# Nanobody replacements against an Emticicia HPt domain-containing protein

The target is an HPt domain-containing protein from Emticicia.

Target sequence: MFETHQFNTILDKEFLLENYDTLEYLLEVFGDFLALMPEEVEEIKAAQAENDKDKVVRKIHAISSAVGFVGGIDLSDRMKKFEVKAKNDPDFDIANEESQAIVNEIDAFIGIIQQEYNQLS

Starting nanobody, numbered sequentially: EVQLVESGGGLVQAGGSLRLSCAASGFDFRFYVMGWYRQAPGKQRVVVASIRVIGSTDYPDSVKGRFTISRDNAKNTVYLQMNSLKPEDTAVYYCAKSRFGGRPPDHWGQGTQVTVSS

The two are predicted to dock like this:
């Protein structure tokens, strides 16, 4: 049942099944993610509005690990690349289209994890 | 570099109390499950307390009601309050961090000795 669940295609099913051996464990992992991530995204948006690049980068770094833990491997990798780009360019604009797009994508990802959590509960 | 540094161990008489601390650095503390483990001489390292990112706690029956884990995310510190100590609680106590779900630990402290005399 858990092994035959049709996860959203943005999640790495192989990673999830290899790392989490029971449904109870997976639901604890998703539950921890869902408890923390909405506030983290709002803090990123607030930091963008304050033009605080260092804070945005620190939060993206921390959130990318959490996204990976719940099977968002591709998004996690793209967040890490964004972090490196923003750090290495002193003129990087944290309110640019790329920065807005990555934050919106994280927000949408939280919704996908919530849907998965609801379906598996 | 991930560091977990335990303190607060020592010698205490049976029935006494100790409070252990673990100072954490090198990672975003809020996103990790924290735990205390202990290892008596010649025994396997075993969990004695865990605390999830949302603050819920879990204990084995051997220490339930006597031990309390807590965390202070502002100080990046996890604590173990140990009350009604018994000689069988004598061990090296280790702080550990784990990803979401709490299994298995991915990093350990160096440990702090707790010795409970009769």
């Amino acid at each position: 049942m858990f092994e035959t669940h049709q996860f959203n295609t943005i999640l790495d099913k192989e990673f999830l099944l290899e790392n989490y051996d029971t449904l109870e464990y997976l639901l604890e992992v998703f539950g921890d993610f869902l408890a923390l991530m909405p506030e983290e995204v709002e803090e990123i948006k607030a930091a963008q509005a304050e033009n605080d690049k260092d804070k945005v980068v620190r939060k993206i770094h921390a959130i990318s690990s959490a996204v990976g833990f719940v099977g968002g491997i591709d998004l996690s990798d793209r967040m890490k690349k964004f972090e490196v780009k923003a750090k290495n360019d002193p003129d990087f604009d944290i309110a640019n289209e790329e920065s807005q797009a990555i934050v919106n994508e994280i927000d949408a990802f939280i919704g996908i994890i919530q849907q998965e959590y609801n379906q598996l509960s | 570099e991930v560091q977990l540094v335990e303190s607060g161990g020592g010698l205490v008489q049976a029935g006494g109390s100790l409070r252990l601390s673990c100072a954490a650095s090198g990672f975003d503390f809020r996103f990790y499950v924290m735990g205390w483990y202990r290892q008596a001489p010649g025994k396997q390292r075993v969990v004695v307390a865990s605390i999830r990112v949302i603050g819920s706690t879990d204990y084995p029956d051997s220490v339930k009601g006597r031990f309390t884990i807590s965390r202070d995310n502002a100080k990046n510190t996890v604590y173990l309050q140990m009350n009604s100590l018994k000689p069988e609680d004598t061990a090296v106590y280790y702080c550990a961090k784990s990803r979401f779900g709490g299994r298995p630990p991915d990093h350990w402290g160096q440990g702090t000795q707790v010795t409970v005399s009769s």

All structures and binding outcomes below come from computed models of the complex, not from measurements.

## 1. G101A/P104E

In the binder's CDR3, the G101 backbone hydrogen-bonds to target D32, and P104 grazes target Y25. The G101A/P104E variant is predicted to bind far worse than the starting design. It has no reliable pose. Losing either glycine's flexibility or proline's rigidity could distort the loop.

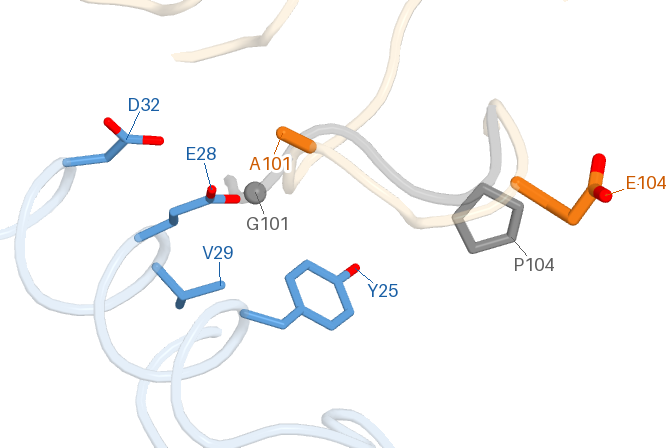
G101A/P104E overlaid on the earlier pose, with old side chains in gray, new ones in orange and target Y25, E28, V29 and D32 in blue. In every panel, a dashed line is a polar contact in that particular model; only those that persist from model to model count as bonds in the text.

## 2. Y32F/F100Y

Binder Y32 in CDR1 rests against target F69, while F100 in CDR3 sits among target V29, D32, F33, L36, A66 and F69. Carrying Y32F/F100Y, the binder forms a predicted interaction far weaker than that of the running best. Its placement is uncertain. A hydroxyl at position 100 may suit this largely nonpolar site poorly, but neither replacement is isolated.

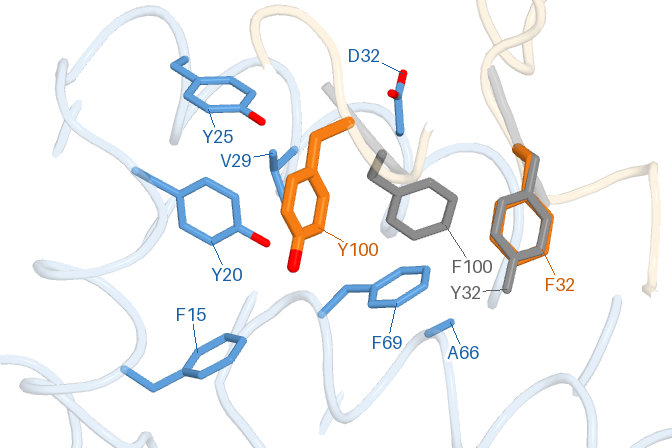
Y32F/F100Y overlaid on the earlier pose, near target V29, D32, A66 and F69.

## 3. D28R

Binder D28 in CDR1 lies against target A62. The prediction for D28R is greatly reduced binding. No dependable pose emerges, though a long, positive side chain could be crowded here or repelled by nearby target K59.

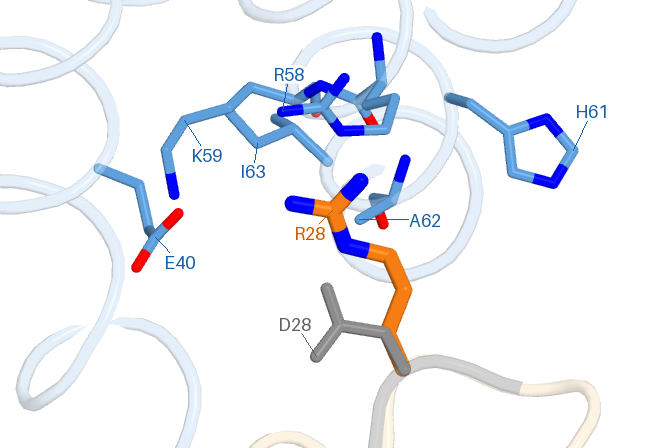
D28R overlaid on the earlier pose, near target E40, R58, K59 and A62.

## 4. F31N/R52N

Binder F31 in CDR1 contacts target L36, M37, E40, A62 and I63. R52 in CDR2 forms a salt bridge with target D32 and lies against target E28, hydrogen-bonding to its backbone. The F31N/R52N variant is predicted to bind far worse. The complex is poorly defined, plausibly because short, neutral asparagine supplies neither the ring's nonpolar surface nor arginine's charge and reach.

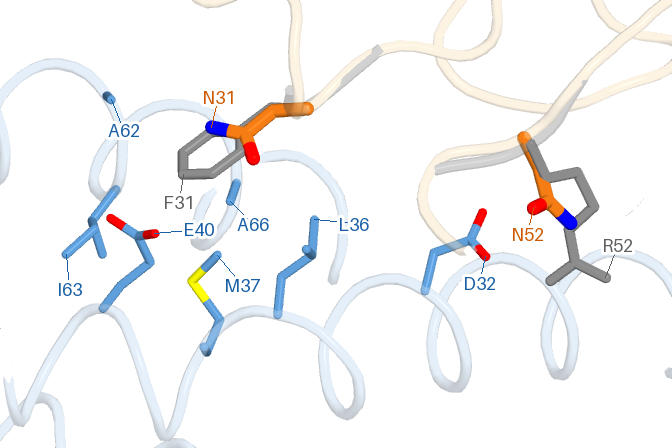
F31N/R52N overlaid on the earlier pose, near target D32, L36, M37 and I63.

## 5. R30K/F31L

Binder R30 in CDR1 forms a salt bridge with target E40, close to the like charge of target K59, and F31 covers the patch around target L36. With R30K/F31L, the modelled interaction roughly matches that of the running best, which is retained. K30 pairs with target E40 and E43, and binder D28 pairs with target K59 while approaching the like-charged E40. L31 keeps target L36, E40 and A62 but loses M37 and I63. The added salt bridges may offset the reduced packing.

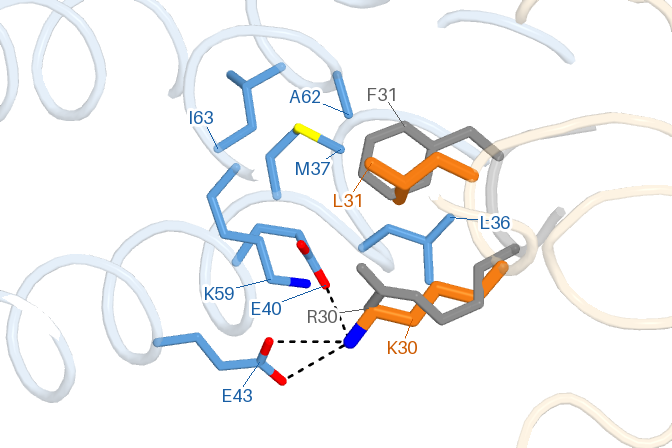
R30K/F31L with target L36, E40, E43, K59 and A62.

## 6. R103V/P104F

In CDR3, binder R103 lies against target Y25 and makes a backbone hydrogen bond to it, while P104 only brushes that residue. R103V/P104F is expected to reduce binding. The new contacts cannot be assigned with confidence. Either replacement might reshape the loop beside target Y25.

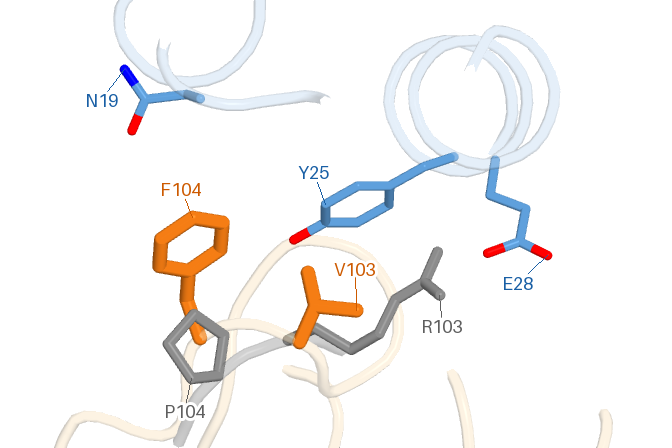
R103V/P104F overlaid on the earlier pose, near target N19, Y25 and E28.

## 7. I54V

Binder I54 in CDR2 makes marginal contact with target D32 and A35. The I54V variant is predicted to bind about as well and is not carried forward. V54 rests on target A35, suggesting that a smaller aliphatic group suffices at this edge.

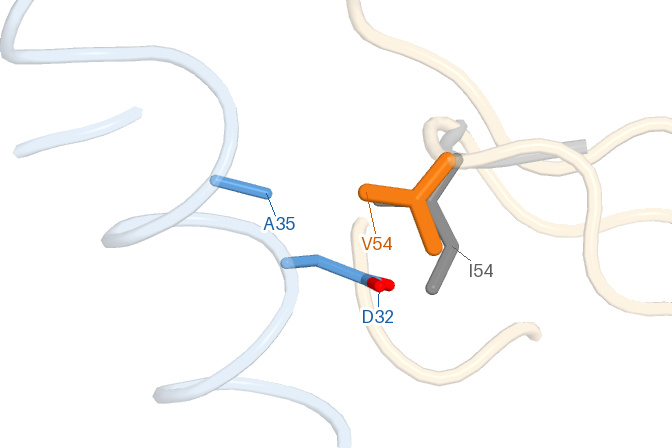
I54V with target D32 and A35.

## 8. R30Y/R99I

Binder R30 pairs with target E40, and R99 in CDR3 hydrogen-bonds to target N19 and touches target F69. Carrying R30Y/R99I, the binder forms a computed interaction weaker than that of the running best. The pose is unreliable. Tyrosine cannot preserve the salt bridge, which may contribute, although R99I could also be responsible.

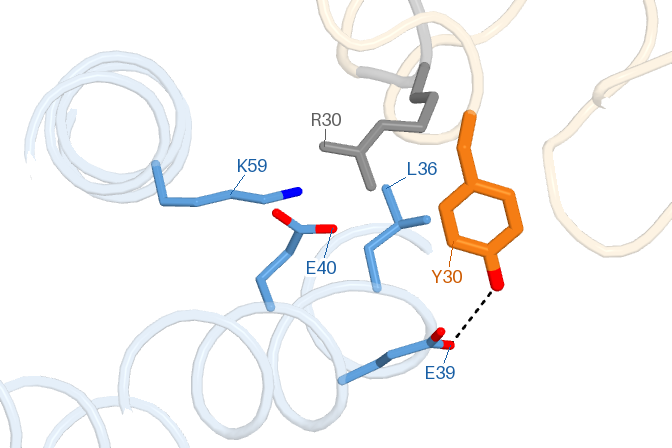
R30Y with target L36, E39, E40 and K59.

## 9. I54L

This step returns to binder I54, which skims target D32 and A35. I54L has essentially no predicted effect on binding, so the running best stands. Like valine, leucine settles against target A35, and the exact aliphatic shape appears unimportant.

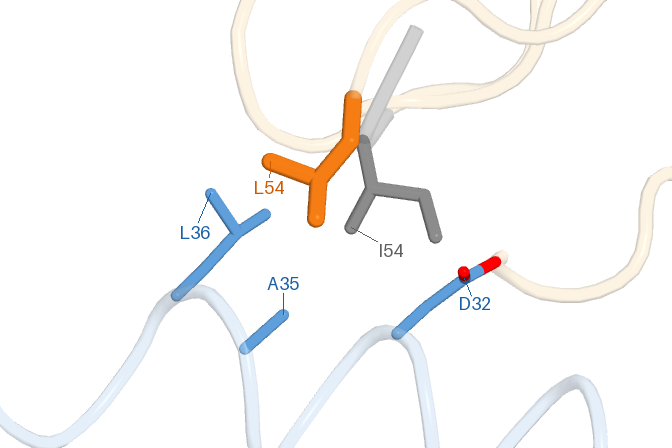
I54L with target D32, A35 and L36.

## 10. F31S

The ring of binder F31 spans target L36, M37, E40, A62 and I63. The F31S variant is predicted to bind far worse. It finds no well-defined pose. This single replacement points to F31 as an anchor, probably because the patch needs a nonpolar bulk that serine lacks.

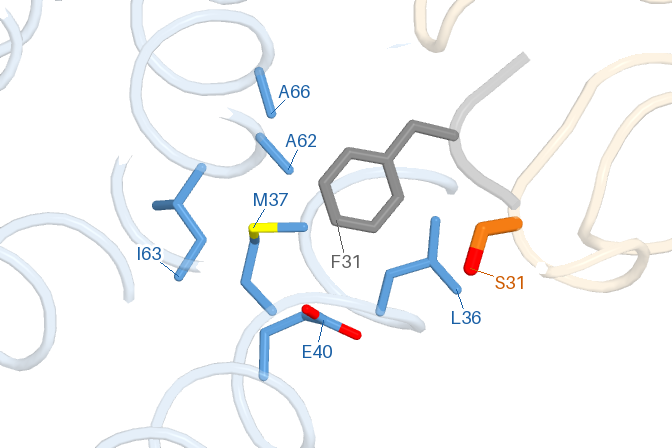
F31S with target L36, M37, E40, A62 and I63.

## 11. F31Y

Binder F31 touches the acidic target E40 as well as its nonpolar neighbours. With F31Y, the modelled interaction is comparable to that of the running best, and phenylalanine stays. Y31 keeps most of the packing and hydrogen-bonds to target E40 but loses target I63, while binder R30 gains a salt bridge to target E43. Retaining the ring seems to matter more than adding polar contacts.

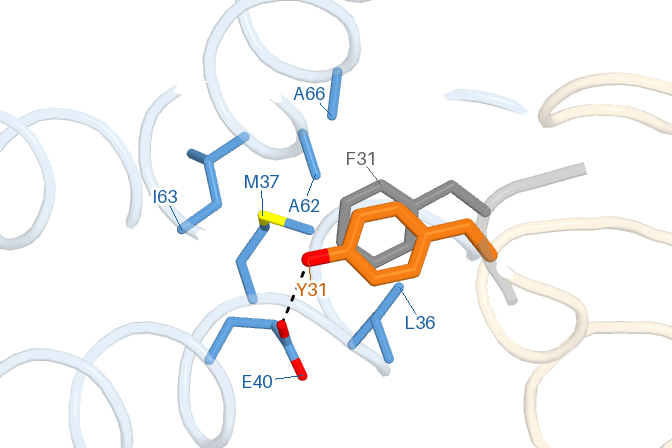
F31Y with target L36, M37, E40, A62 and I63.

## 12. R30K/Y32F

Binder R30 pairs with target E40 near target K59, and binder Y32 leans on target F69. R30K/Y32F is predicted to enhance binding greatly and becomes the running best. K30 keeps the same charged neighbours, F32 has no consistent target contact, and binder R99 gains a hydrogen bond to target Y20.

These contacts do not readily explain so large a gain, and neither replacement can be credited alone. Tolerance of Y32F here does make F100Y the likelier liability in step 2.

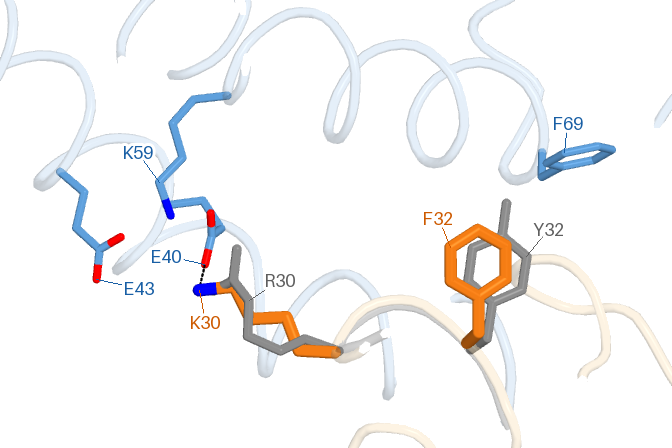
R30K/Y32F with target E40, E43, K59 and F69.

## 13. G101Y/G102L

In the new running best, the backbone of binder G101 hydrogen-bonds to target Y25, which its CDR3 neighbour G102 lightly touches. The G101Y/G102L variant is predicted to bind far worse. It cannot be placed reliably. Bulky side chains may crowd the target or disfavor a turn that glycines adopt easily.

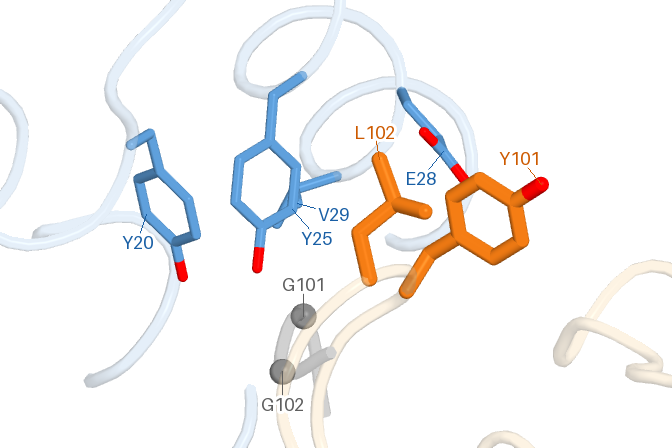
G101Y/G102L overlaid on the earlier pose, near target Y20, Y25, E28 and V29.

## 14. D28R

Binder D28 still contacts target A62 in the R30K/Y32F background. Carrying D28R, the binder forms a predicted interaction far weaker than that of the running best. The pose is uncertain, as in step 3, again suggesting that arginine's size or charge is unsuitable near target R58 and K59.

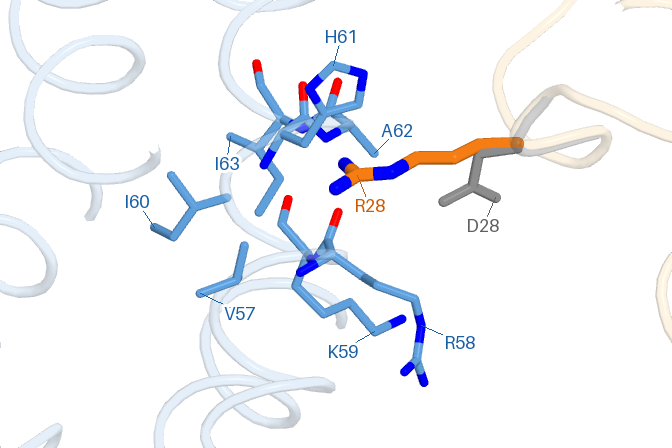
D28R overlaid on the earlier pose, near target R58, K59, H61 and A62.

## 15. I54F/G101W

Binder I54 now rests against target D32, and the G101 backbone bonds to target Y25. The prediction for I54F/G101W is sharply reduced binding. No trustworthy pose results. Loss of G101 is shared with steps 1 and 13 and is a plausible cause, but I54F cannot be excluded.

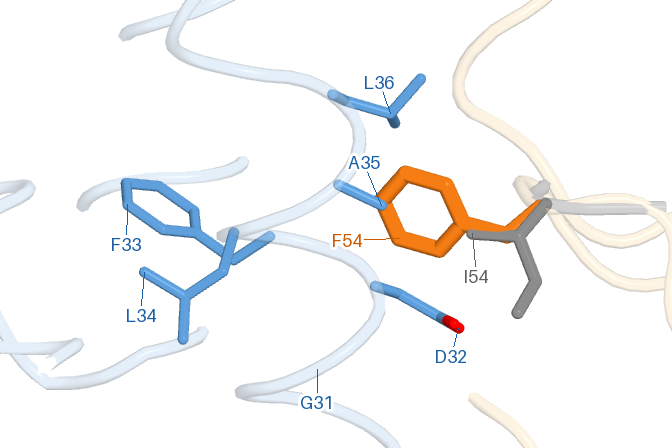
I54F overlaid on the earlier pose, near target D32, A35 and L36.

## 16. F100Q

Binder F100 nestles among target V29, D32, F33, A66 and F69. The F100Q variant is predicted to bind worse. The binder adopts a different pose, with Q100 hydrogen-bonding to target T22 and E24 and lying against E24 and Y25. The phenyl ring probably holds CDR3 in the nonpolar site in a way an amide cannot.

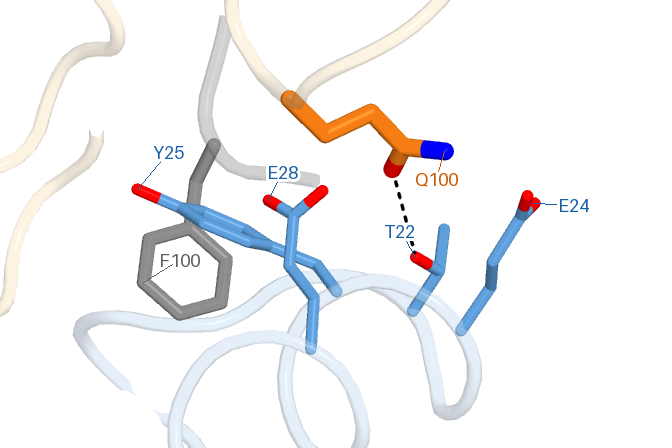
F100Q with the old binder overlaid on the new pose, near target T22, E24, Y25 and E28.

## 17. R99D

Binder R99 hydrogen-bonds to target N19 and Y20 and touches target F69. With R99D, the modelled interaction is stronger than that of the running best, and the replacement is carried forward. D99 keeps only the F69 contact, but binder F31 gains contact with target I63, and binder I54 with target L36. Binder R103 trades packing against target Y25 for a hydrogen bond to target N19, and binder R52 loses its bond to the target E28 backbone.

The hydrogen bonds of R99 thus appear dispensable. The benefit may be indirect, with the shorter side chain letting nonpolar groups elsewhere seat more closely.

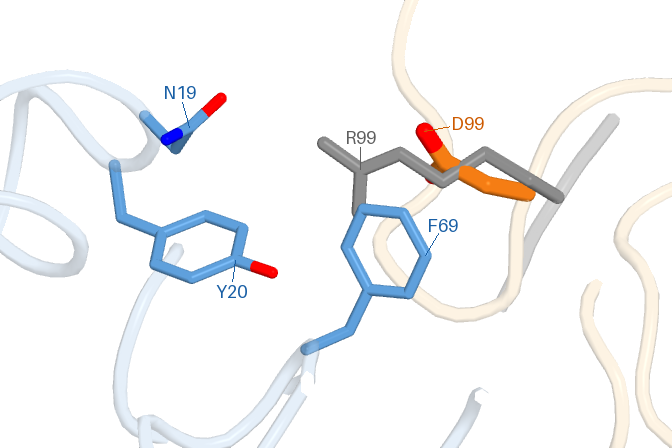
R99D with target N19, Y20 and F69.

## 18. V53P

Binder V53 in CDR2 contacts target D32 and L36. V53P is expected to enhance binding and joins the running best. P53 retains only D32, while adjacent binder R52 leaves target E28 to lie against and hydrogen-bond to target Y25. Binder R103 loses its bond to target N19, and binder D28 nears the like-charged target E40. Proline may stiffen CDR2 in a shape that positions R52 well enough to outweigh these costs.

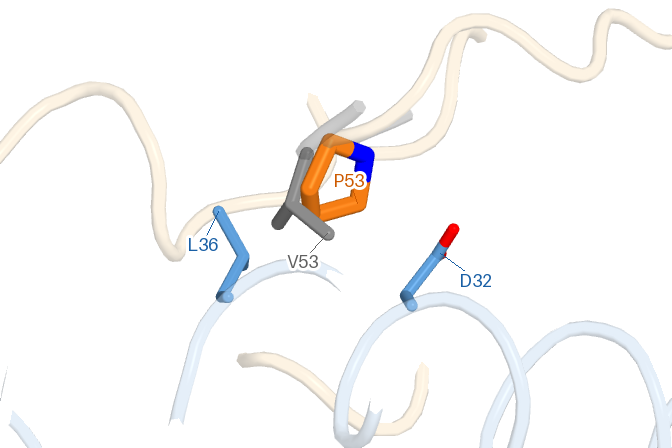
V53P with target D32 and L36.

## 19. G101V

Binder G101 meets target Y25 through a backbone hydrogen bond. The G101V variant is predicted to bind far worse. V101 keeps that bond and adds contacts with target Y20, V29 and F69, but binder R52 loses its hydrogen bond to target Y25 and its packing against Y25 and V29. A side chain here seems to disturb the neighbouring fit, consistent with every paired replacement that removes G101.

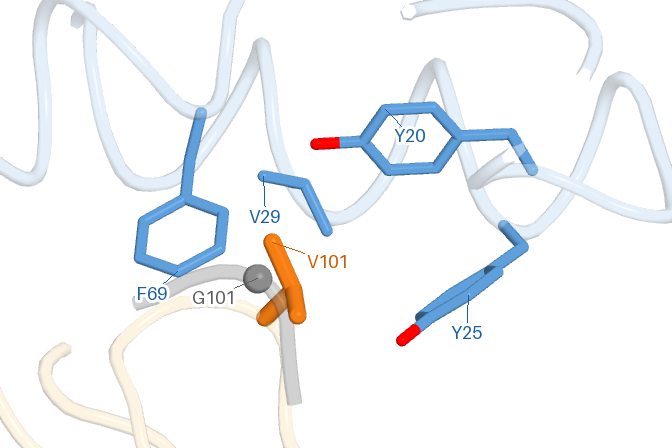
G101V with target Y20, Y25, V29 and F69.

## Final design and target preferences

The best design overall carries R30K/Y32F/V53P/R99D. Its interface is confidently modelled, and it is predicted to bind far better than the starting nanobody.

Final sequence: EVQLVESGGGLVQAGGSLRLSCAASGFDFKFFVMGWYRQAPGKQRVVVASIRPIGSTDYPDSVKGRFTISRDNAKNTVYLQMNSLKPEDTAVYYCAKSDFGGRPPDHWGQGTQVTVSS

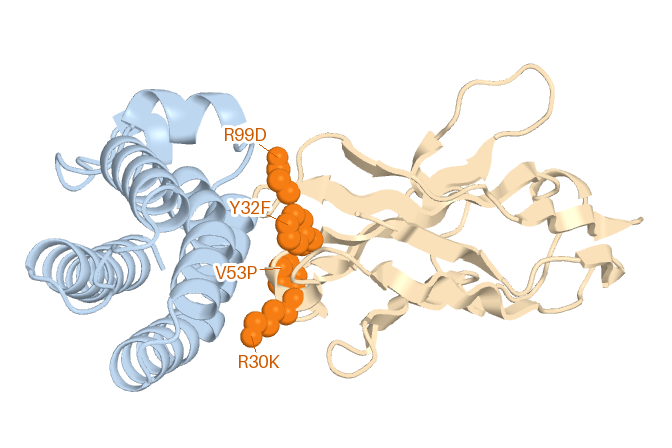
The whole final complex, with the target in pale blue, the binder in pale orange and the R30K/Y32F/V53P/R99D side chains as orange spheres.

The predictions favor large nonpolar anchors at binder positions 31 and 100. F31 covers target L36, M37, A62 and I63, where tyrosine is also tolerated, as is leucine alongside R30K. F100 occupies the site formed by target V29, F33, A66 and F69. Positive side chains flank these anchors, with binder K30 pairing with target E40 and binder R52 with target D32.

The supporting positions favor glycine at 101, proline at 53, aspartate over arginine at 99, and K30 together with F32. Binder position 54 accepts isoleucine, valine or leucine about equally.

The models disfavor small polar residues at binder position 31, glutamine and possibly tyrosine at 100, arginine at 28, and the pairs R30Y/R99I and R103V/P104F. They also argue against a side chain at 101, even one that adds contacts of its own.